Student: The target is 2,3-dehydroadipyl-CoA hydratase from Bradyrhizobium: MFMPAARLGLHYYKSGIARYVARLGVDNAKKLFLTAEKIGAAEMLRIGYLTAVVPAEALDEEVDRLATILAGNAPVAMRGMKRTINEFARGKLDEEAADRRHRESMRGAEIKEGIKAFSEKRPPRF

The starting minibinder is: SEESAFLLKLILLWLYQRNDADSLIHSLKEAIKAWKFAVKKGFAKDKMETGKKIIKAIIGDGQDYLKENNNDSKKVKEIKSLVSELKKAIASS

Tutor: All structures and binding outcomes here are predicted from models of the complex, not measured.

Student: For the first round, can I make S4H, I11L, L12F and Y16M without losing binding?

Tutor: No, predicted binding drops. In the starting design, binder helix 1 uses S4 to hydrogen-bond to target D60 and D64, and I11 to nestle against target L66, A67 and L70. L12 and Y16 make little contact. The variant has no reliable docked position, so no single edit can be blamed.

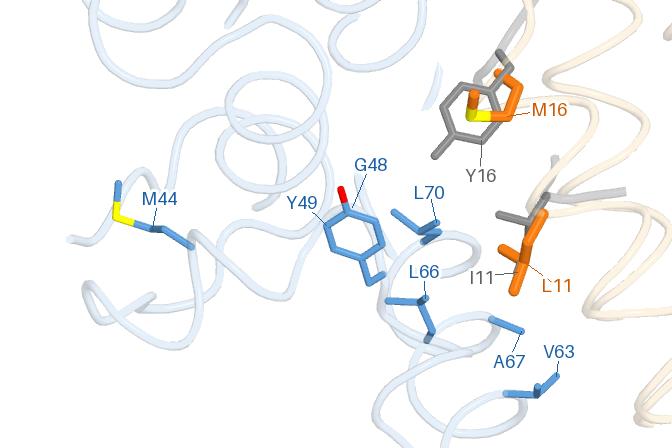
I11L and Y16M near target Y49, L66 and L70, with old side chains gray, new ones orange and target residues blue. Dashes in these pictures mark polar contacts in a single prediction; the discussion ignores those that don't recur across predictions.

Student: Is binding preserved, improved or reduced by A57W?

Tutor: Reduced, in the prediction. A57, on binder helix 3, only grazes target R79. With tryptophan the docking becomes uncertain, perhaps because its rigid double ring is too large there.

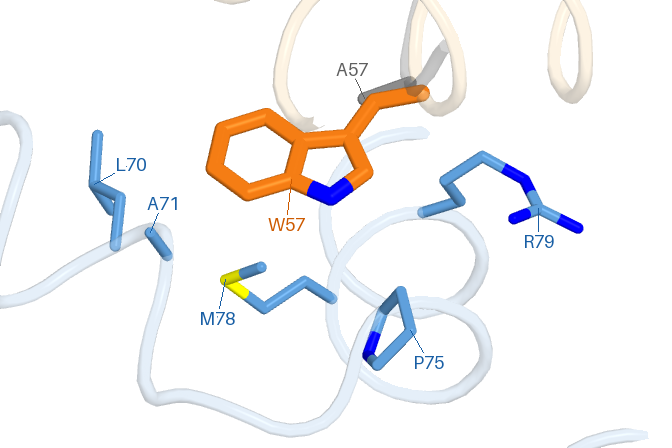
A57W beside target P75, M78 and R79.

Student: What do T50Q, A57N and D64Q do to binding?

Tutor: Predicted binding barely changes. Binder Q50 and N57 add hydrogen bonds to target T68 and R79, but Q64 gives up the salt bridge to R79, and two helix 1 contacts disappear. Gains and losses may cancel.

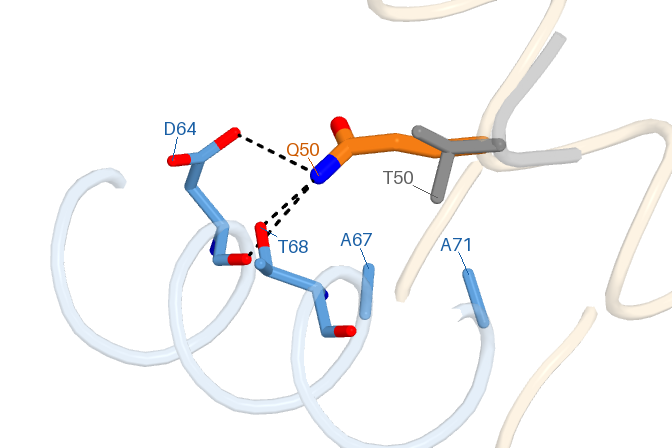
T50Q near target A67 and T68.

Student: Assume N19F is introduced. Is binding predicted to drop?

Tutor: No, it stays about level. This binder loop position loses its hydrogen bond to target N86 but still leans on target R83, suggesting that the bond is dispensable here.

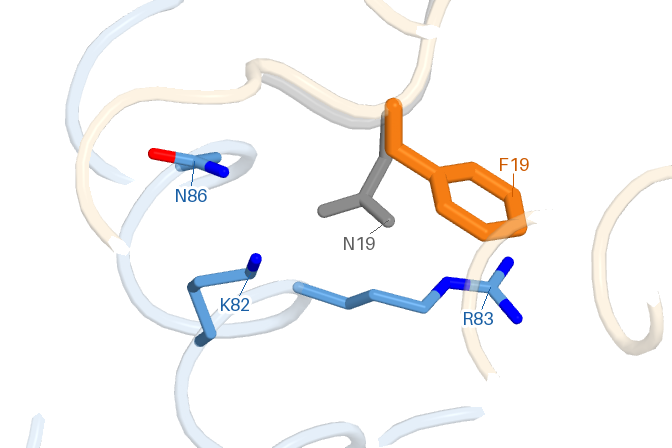
N19F beside target K82, R83 and N86.

Student: Should I expect S4N, L15I, G60N and D61E to boost binding?

Tutor: No, expect a decline. Binder G60 hardly reaches the target, but S4 has its hydrogen bonds, L15 rests on target Y49, and D61 pairs with target K82. Even conservative swaps alter reach and shape, though without a dependable model the cause stays open.

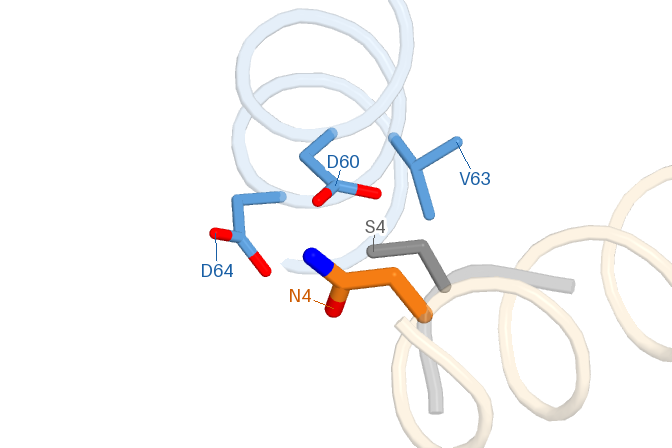
S4N near target D60, V63 and D64.

Student: Can I make S4V, W14Q, A57W and G60K without losing binding?

Tutor: No, binding likely drops. Valine lacks the hydroxyl of binder S4, and glutamine lacks the ring that W14 lays against target M78 and K82. No clear binding mode emerges, but A57W has that effect even alone.

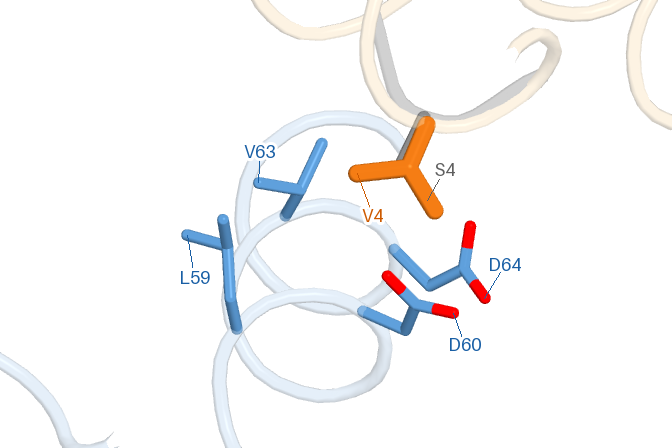
S4V near target L59, D60, V63 and D64.

Student: Does K53A preserve, improve or reduce binding?

Tutor: It preserves predicted binding. Alanine at this helix 3 position touches target A71 as lysine does, so the long, charged side chain seems unnecessary. The starting design remains the incumbent.

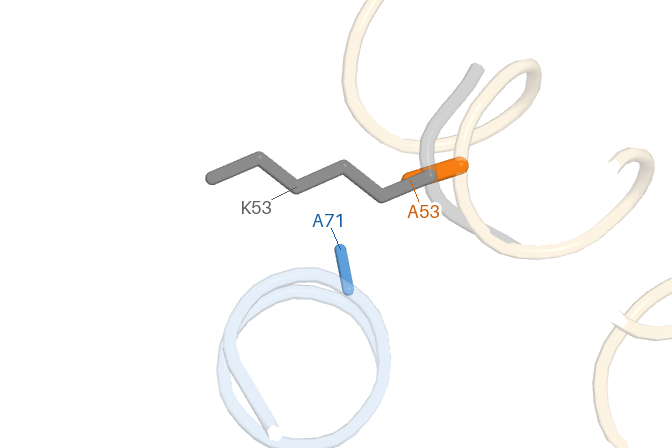
K53A beside target A71.

Student: What consequence does Y16K have?

Tutor: Predicted binding becomes stronger. Binder Y16 only brushes target G48, whereas lysine forms a salt bridge with target D27. That charge pair plausibly explains the gain, and binder Q17 also adds a backbone hydrogen bond to target K82. This becomes the incumbent.

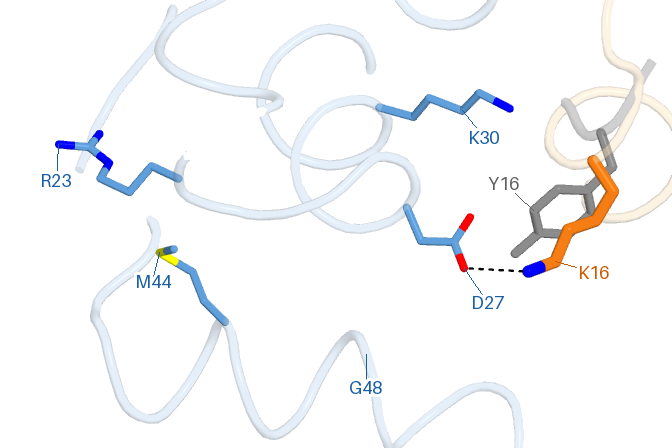
Y16K near target D27, K30 and G48.

Student: Assume L12R is added. Is binding predicted to drop?

Tutor: Yes, it is. Binder L12 has no consistent partner, and arginine merely skims target T51, finding no salt bridge. Binder S4 also loses its hydrogen bond to target D64, which may contribute.

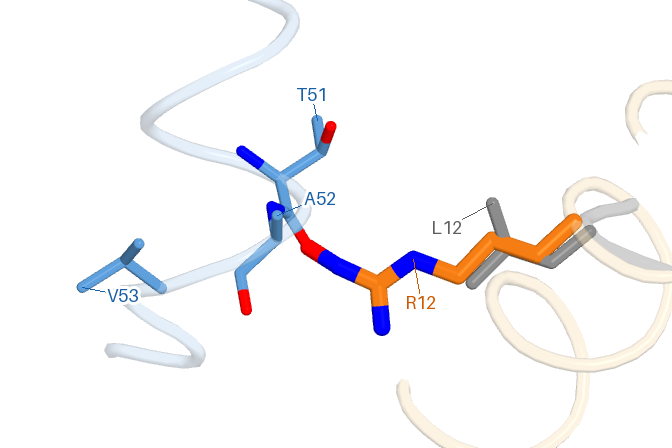
L12R near target T51, A52 and V53.

Student: Should I expect a boost from L8R, L12R and W14F together?

Tutor: Yes, a boost is likely. Binder R8 keeps leucine's contact with target V63, and R12 grazes target Y49. In the incumbent, W14 touches target L34, L70, M78, R79 and K82, while F14 retains only K82, so the contacts don't explain the gain. Since L12R alone hurts, the other edits or the combination presumably help. All three carry forward.

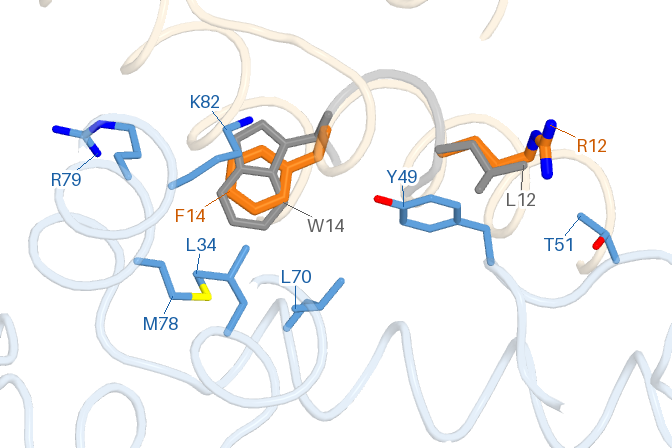
W14F and L12R with target Y49, T51, M78 and K82.

Student: Can I make S1A, L7M, L15T and K47V without losing binding?

Tutor: No, predicted binding falls. Binder M7 still meets target A67, but A1 and T15 lose backbone hydrogen bonds to target D60 and K30. V47, being uncharged, cannot keep the salt bridge to target D64. These losses may outweigh a little new packing elsewhere.

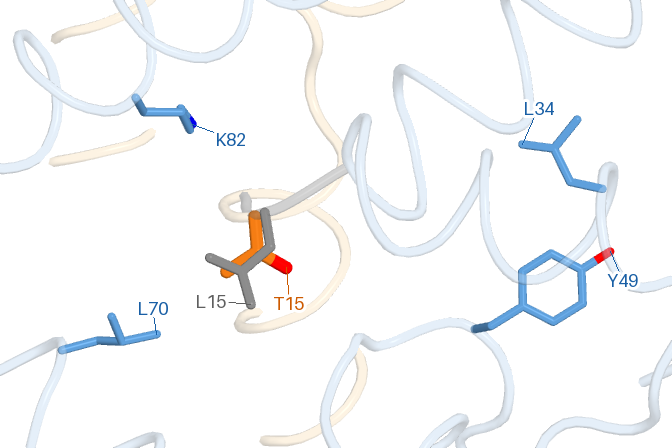
L15T near target L34, Y49, L70 and K82.

Student: Is binding preserved, improved or reduced with I54L, A57F and D64F?

Tutor: Greatly reduced, by prediction, and the binder's placement becomes unclear. The edits reshape binder position 54 against target A67, put a ring at 57, and remove the acid paired with target R79. Crowding and lost charge pairing are both plausible causes.

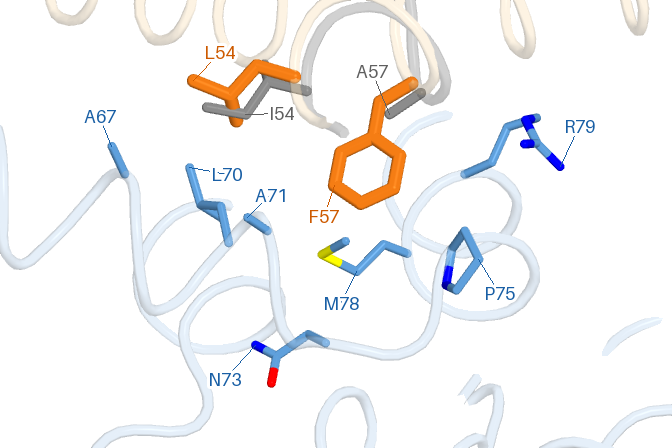
A57F and I54L near target A67, P75, M78 and R79.

Student: What does N19D do to binding?

Tutor: Predicted binding becomes weaker. Aspartate keeps asparagine's contacts with target R83 and N86, so the contacts offer no clear reason. It forms no salt bridge here, and an unpaired charge may be costly.

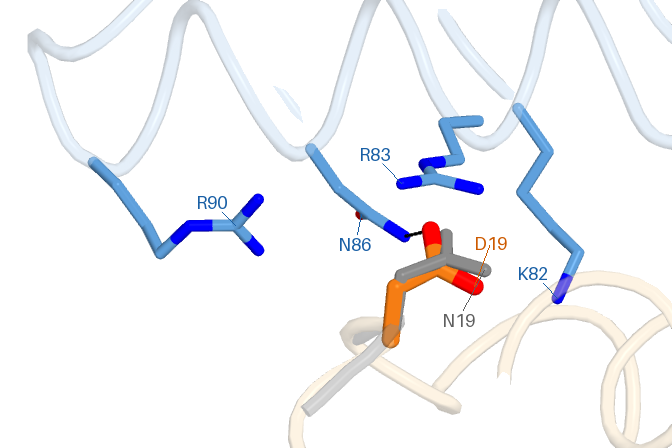
N19D among target K82, R83, N86 and R90.

Student: Assume L15N, K16Q, K47F and E68D go in. Is binding predicted to drop?

Tutor: Yes, sharply, with no trustworthy docking. Binder K16, K47 and E68 form salt bridges with target D27, D64 and R83 respectively. The edits neutralize two of those binder side chains and shorten the third, while making position 15 polar, which together may remove too much.

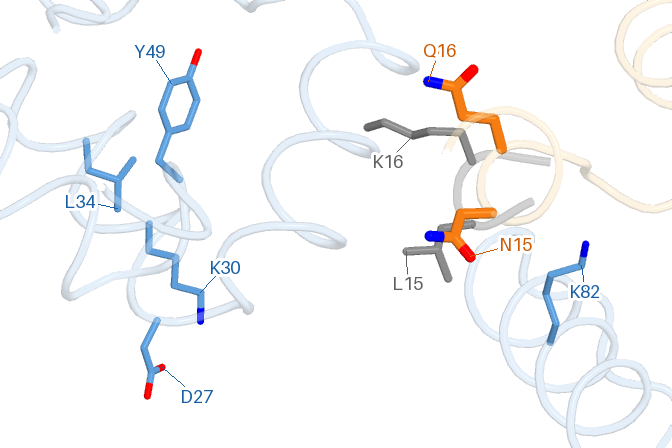
L15N and K16Q near target D27, K30 and Y49.

Student: Should I expect A57L to boost binding?

Tutor: Yes, a boost is likely. Leucine reaches target P75 and M78, a nonpolar patch that alanine misses. Given the tryptophan result, this spot seems to suit a medium hydrophobic side chain better than a large ring. A57L joins the incumbent.

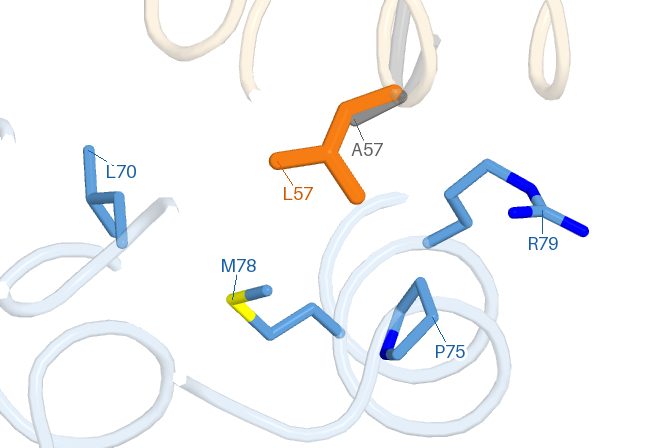
A57L beside target P75, M78 and R79.

Student: Can I make E2I, Q17N, N19D and T50I without losing binding?

Tutor: Yes, predicted binding improves. Binder I2 has no lasting contact, N17 keeps the backbone hydrogen bond to target N86, and I50 offers target A67 a more hydrophobic neighbor. This time D19 forms a salt bridge with target K82, and binder L15 gains contact with target L70. Context may explain why N19D fares differently, but no edit is isolated. All four carry forward.

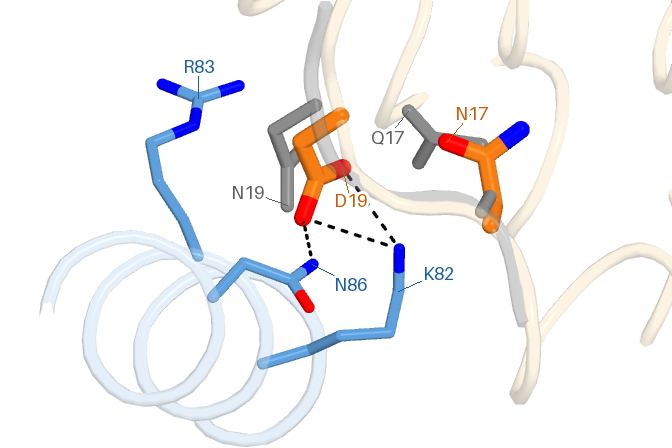
N19D and Q17N near target K82, R83 and N86.

Student: Do S4A, R18L and D19N preserve, improve or reduce binding?

Tutor: They roughly preserve predicted binding. Binder A4 loses the hydrogen bond to target D64, while S1 and N17 gain bonds. L18 still bonds to target R90, since that contact uses the backbone. N19 trades the salt bridge with target K82 for a hydrogen bond, so that charge pair seems optional. The incumbent stays.

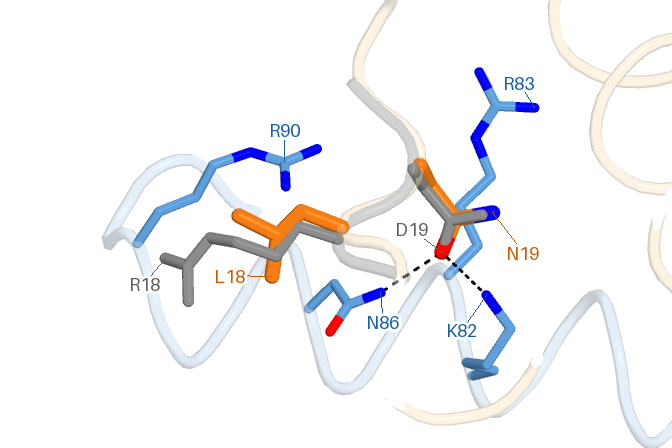
D19N and R18L near target K82, N86 and R90.

Student: What follows from reverting with R8L, F14W and I50T?

Tutor: Predicted binding becomes weaker. Binder positions 8 and 50 keep their partners and W14 regains its broad contacts, but L15 loses target L70. The larger ring might displace its neighbor, though the three edits cannot be separated. More contacts need not mean a better design.

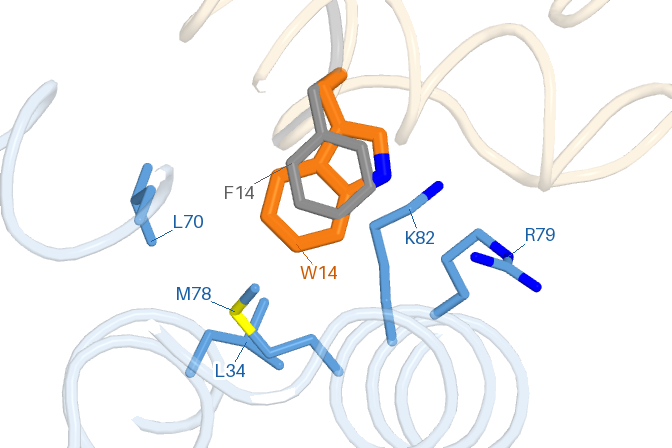
F14W among target L34, L70, M78 and K82.

Student: Assume I54K is introduced. Is binding predicted to drop?

Tutor: Yes, steeply. Lysine still touches target A67 and also reaches target L70, while binder L7 loses its contact with A67. The likely problem is a charge placed against nonpolar surface with no acid to balance it.

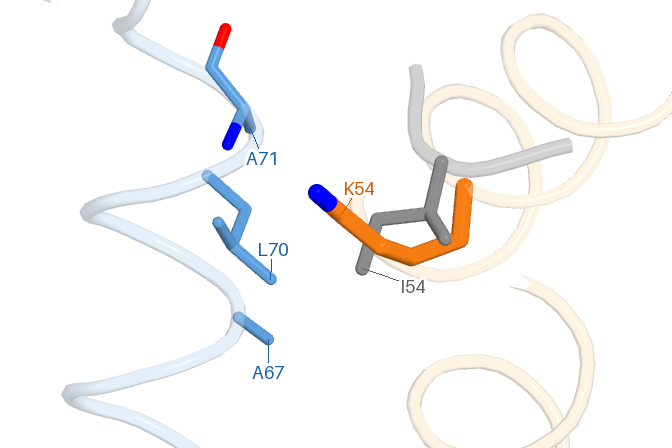
I54K beside target A67, L70 and A71.

Student: Which design comes out best?

Tutor: The round 16 incumbent, predicted to bind far better than the start. It carries E2I, L8R, L12R, W14F, Y16K, Q17N, N19D, T50I and A57L.

Its sequence is: SIESAFLRKLIRLFLKNRDDADSLIHSLKEAIKAWKFAVKKGFAKDKMEIGKKIIKLIIGDGQDYLKENNNDSKKVKEIKSLVSELKKAIASS

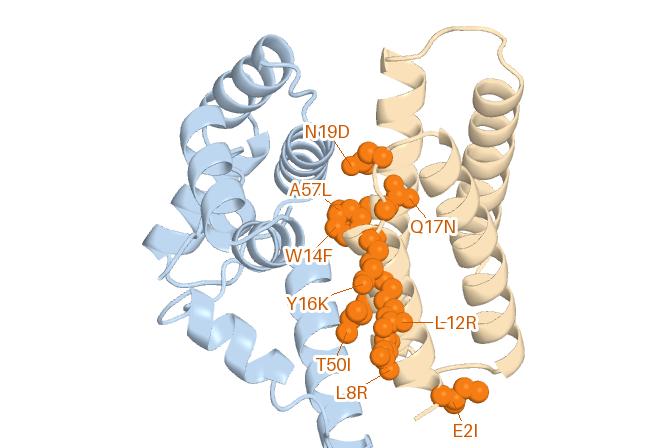
The final complex, with the target pale blue, the binder pale orange and changed side chains as orange spheres.

Student: What does this target want from a binder?

Tutor: The predictions favor a hydrophobic center. Binder L7, I11, L15, I50 and I54 cover the target's L66, A67 and L70, and leucine at 57 extends that cover to target P75 and M78. Phenylalanine at 14 is favored over tryptophan, though only in combination with other edits.

Around that center, they favor complementary charges: lysine at binder 16 for target D27, lysine at 47 for target D64, and acids at 61, 64 and 68 for target K82, R79 and R83. Of these, only position 16 is tested alone. Binder loop residues 17 and 18 hold target N86 and R90 through the backbone, while positions 19 and 53 tolerate some variety.

Avoid lysine at binder 54, large rings at 57, and removing several salt bridges at once. Treat R12 and D19 as dependent on context, since each lowers predicted binding when introduced alone.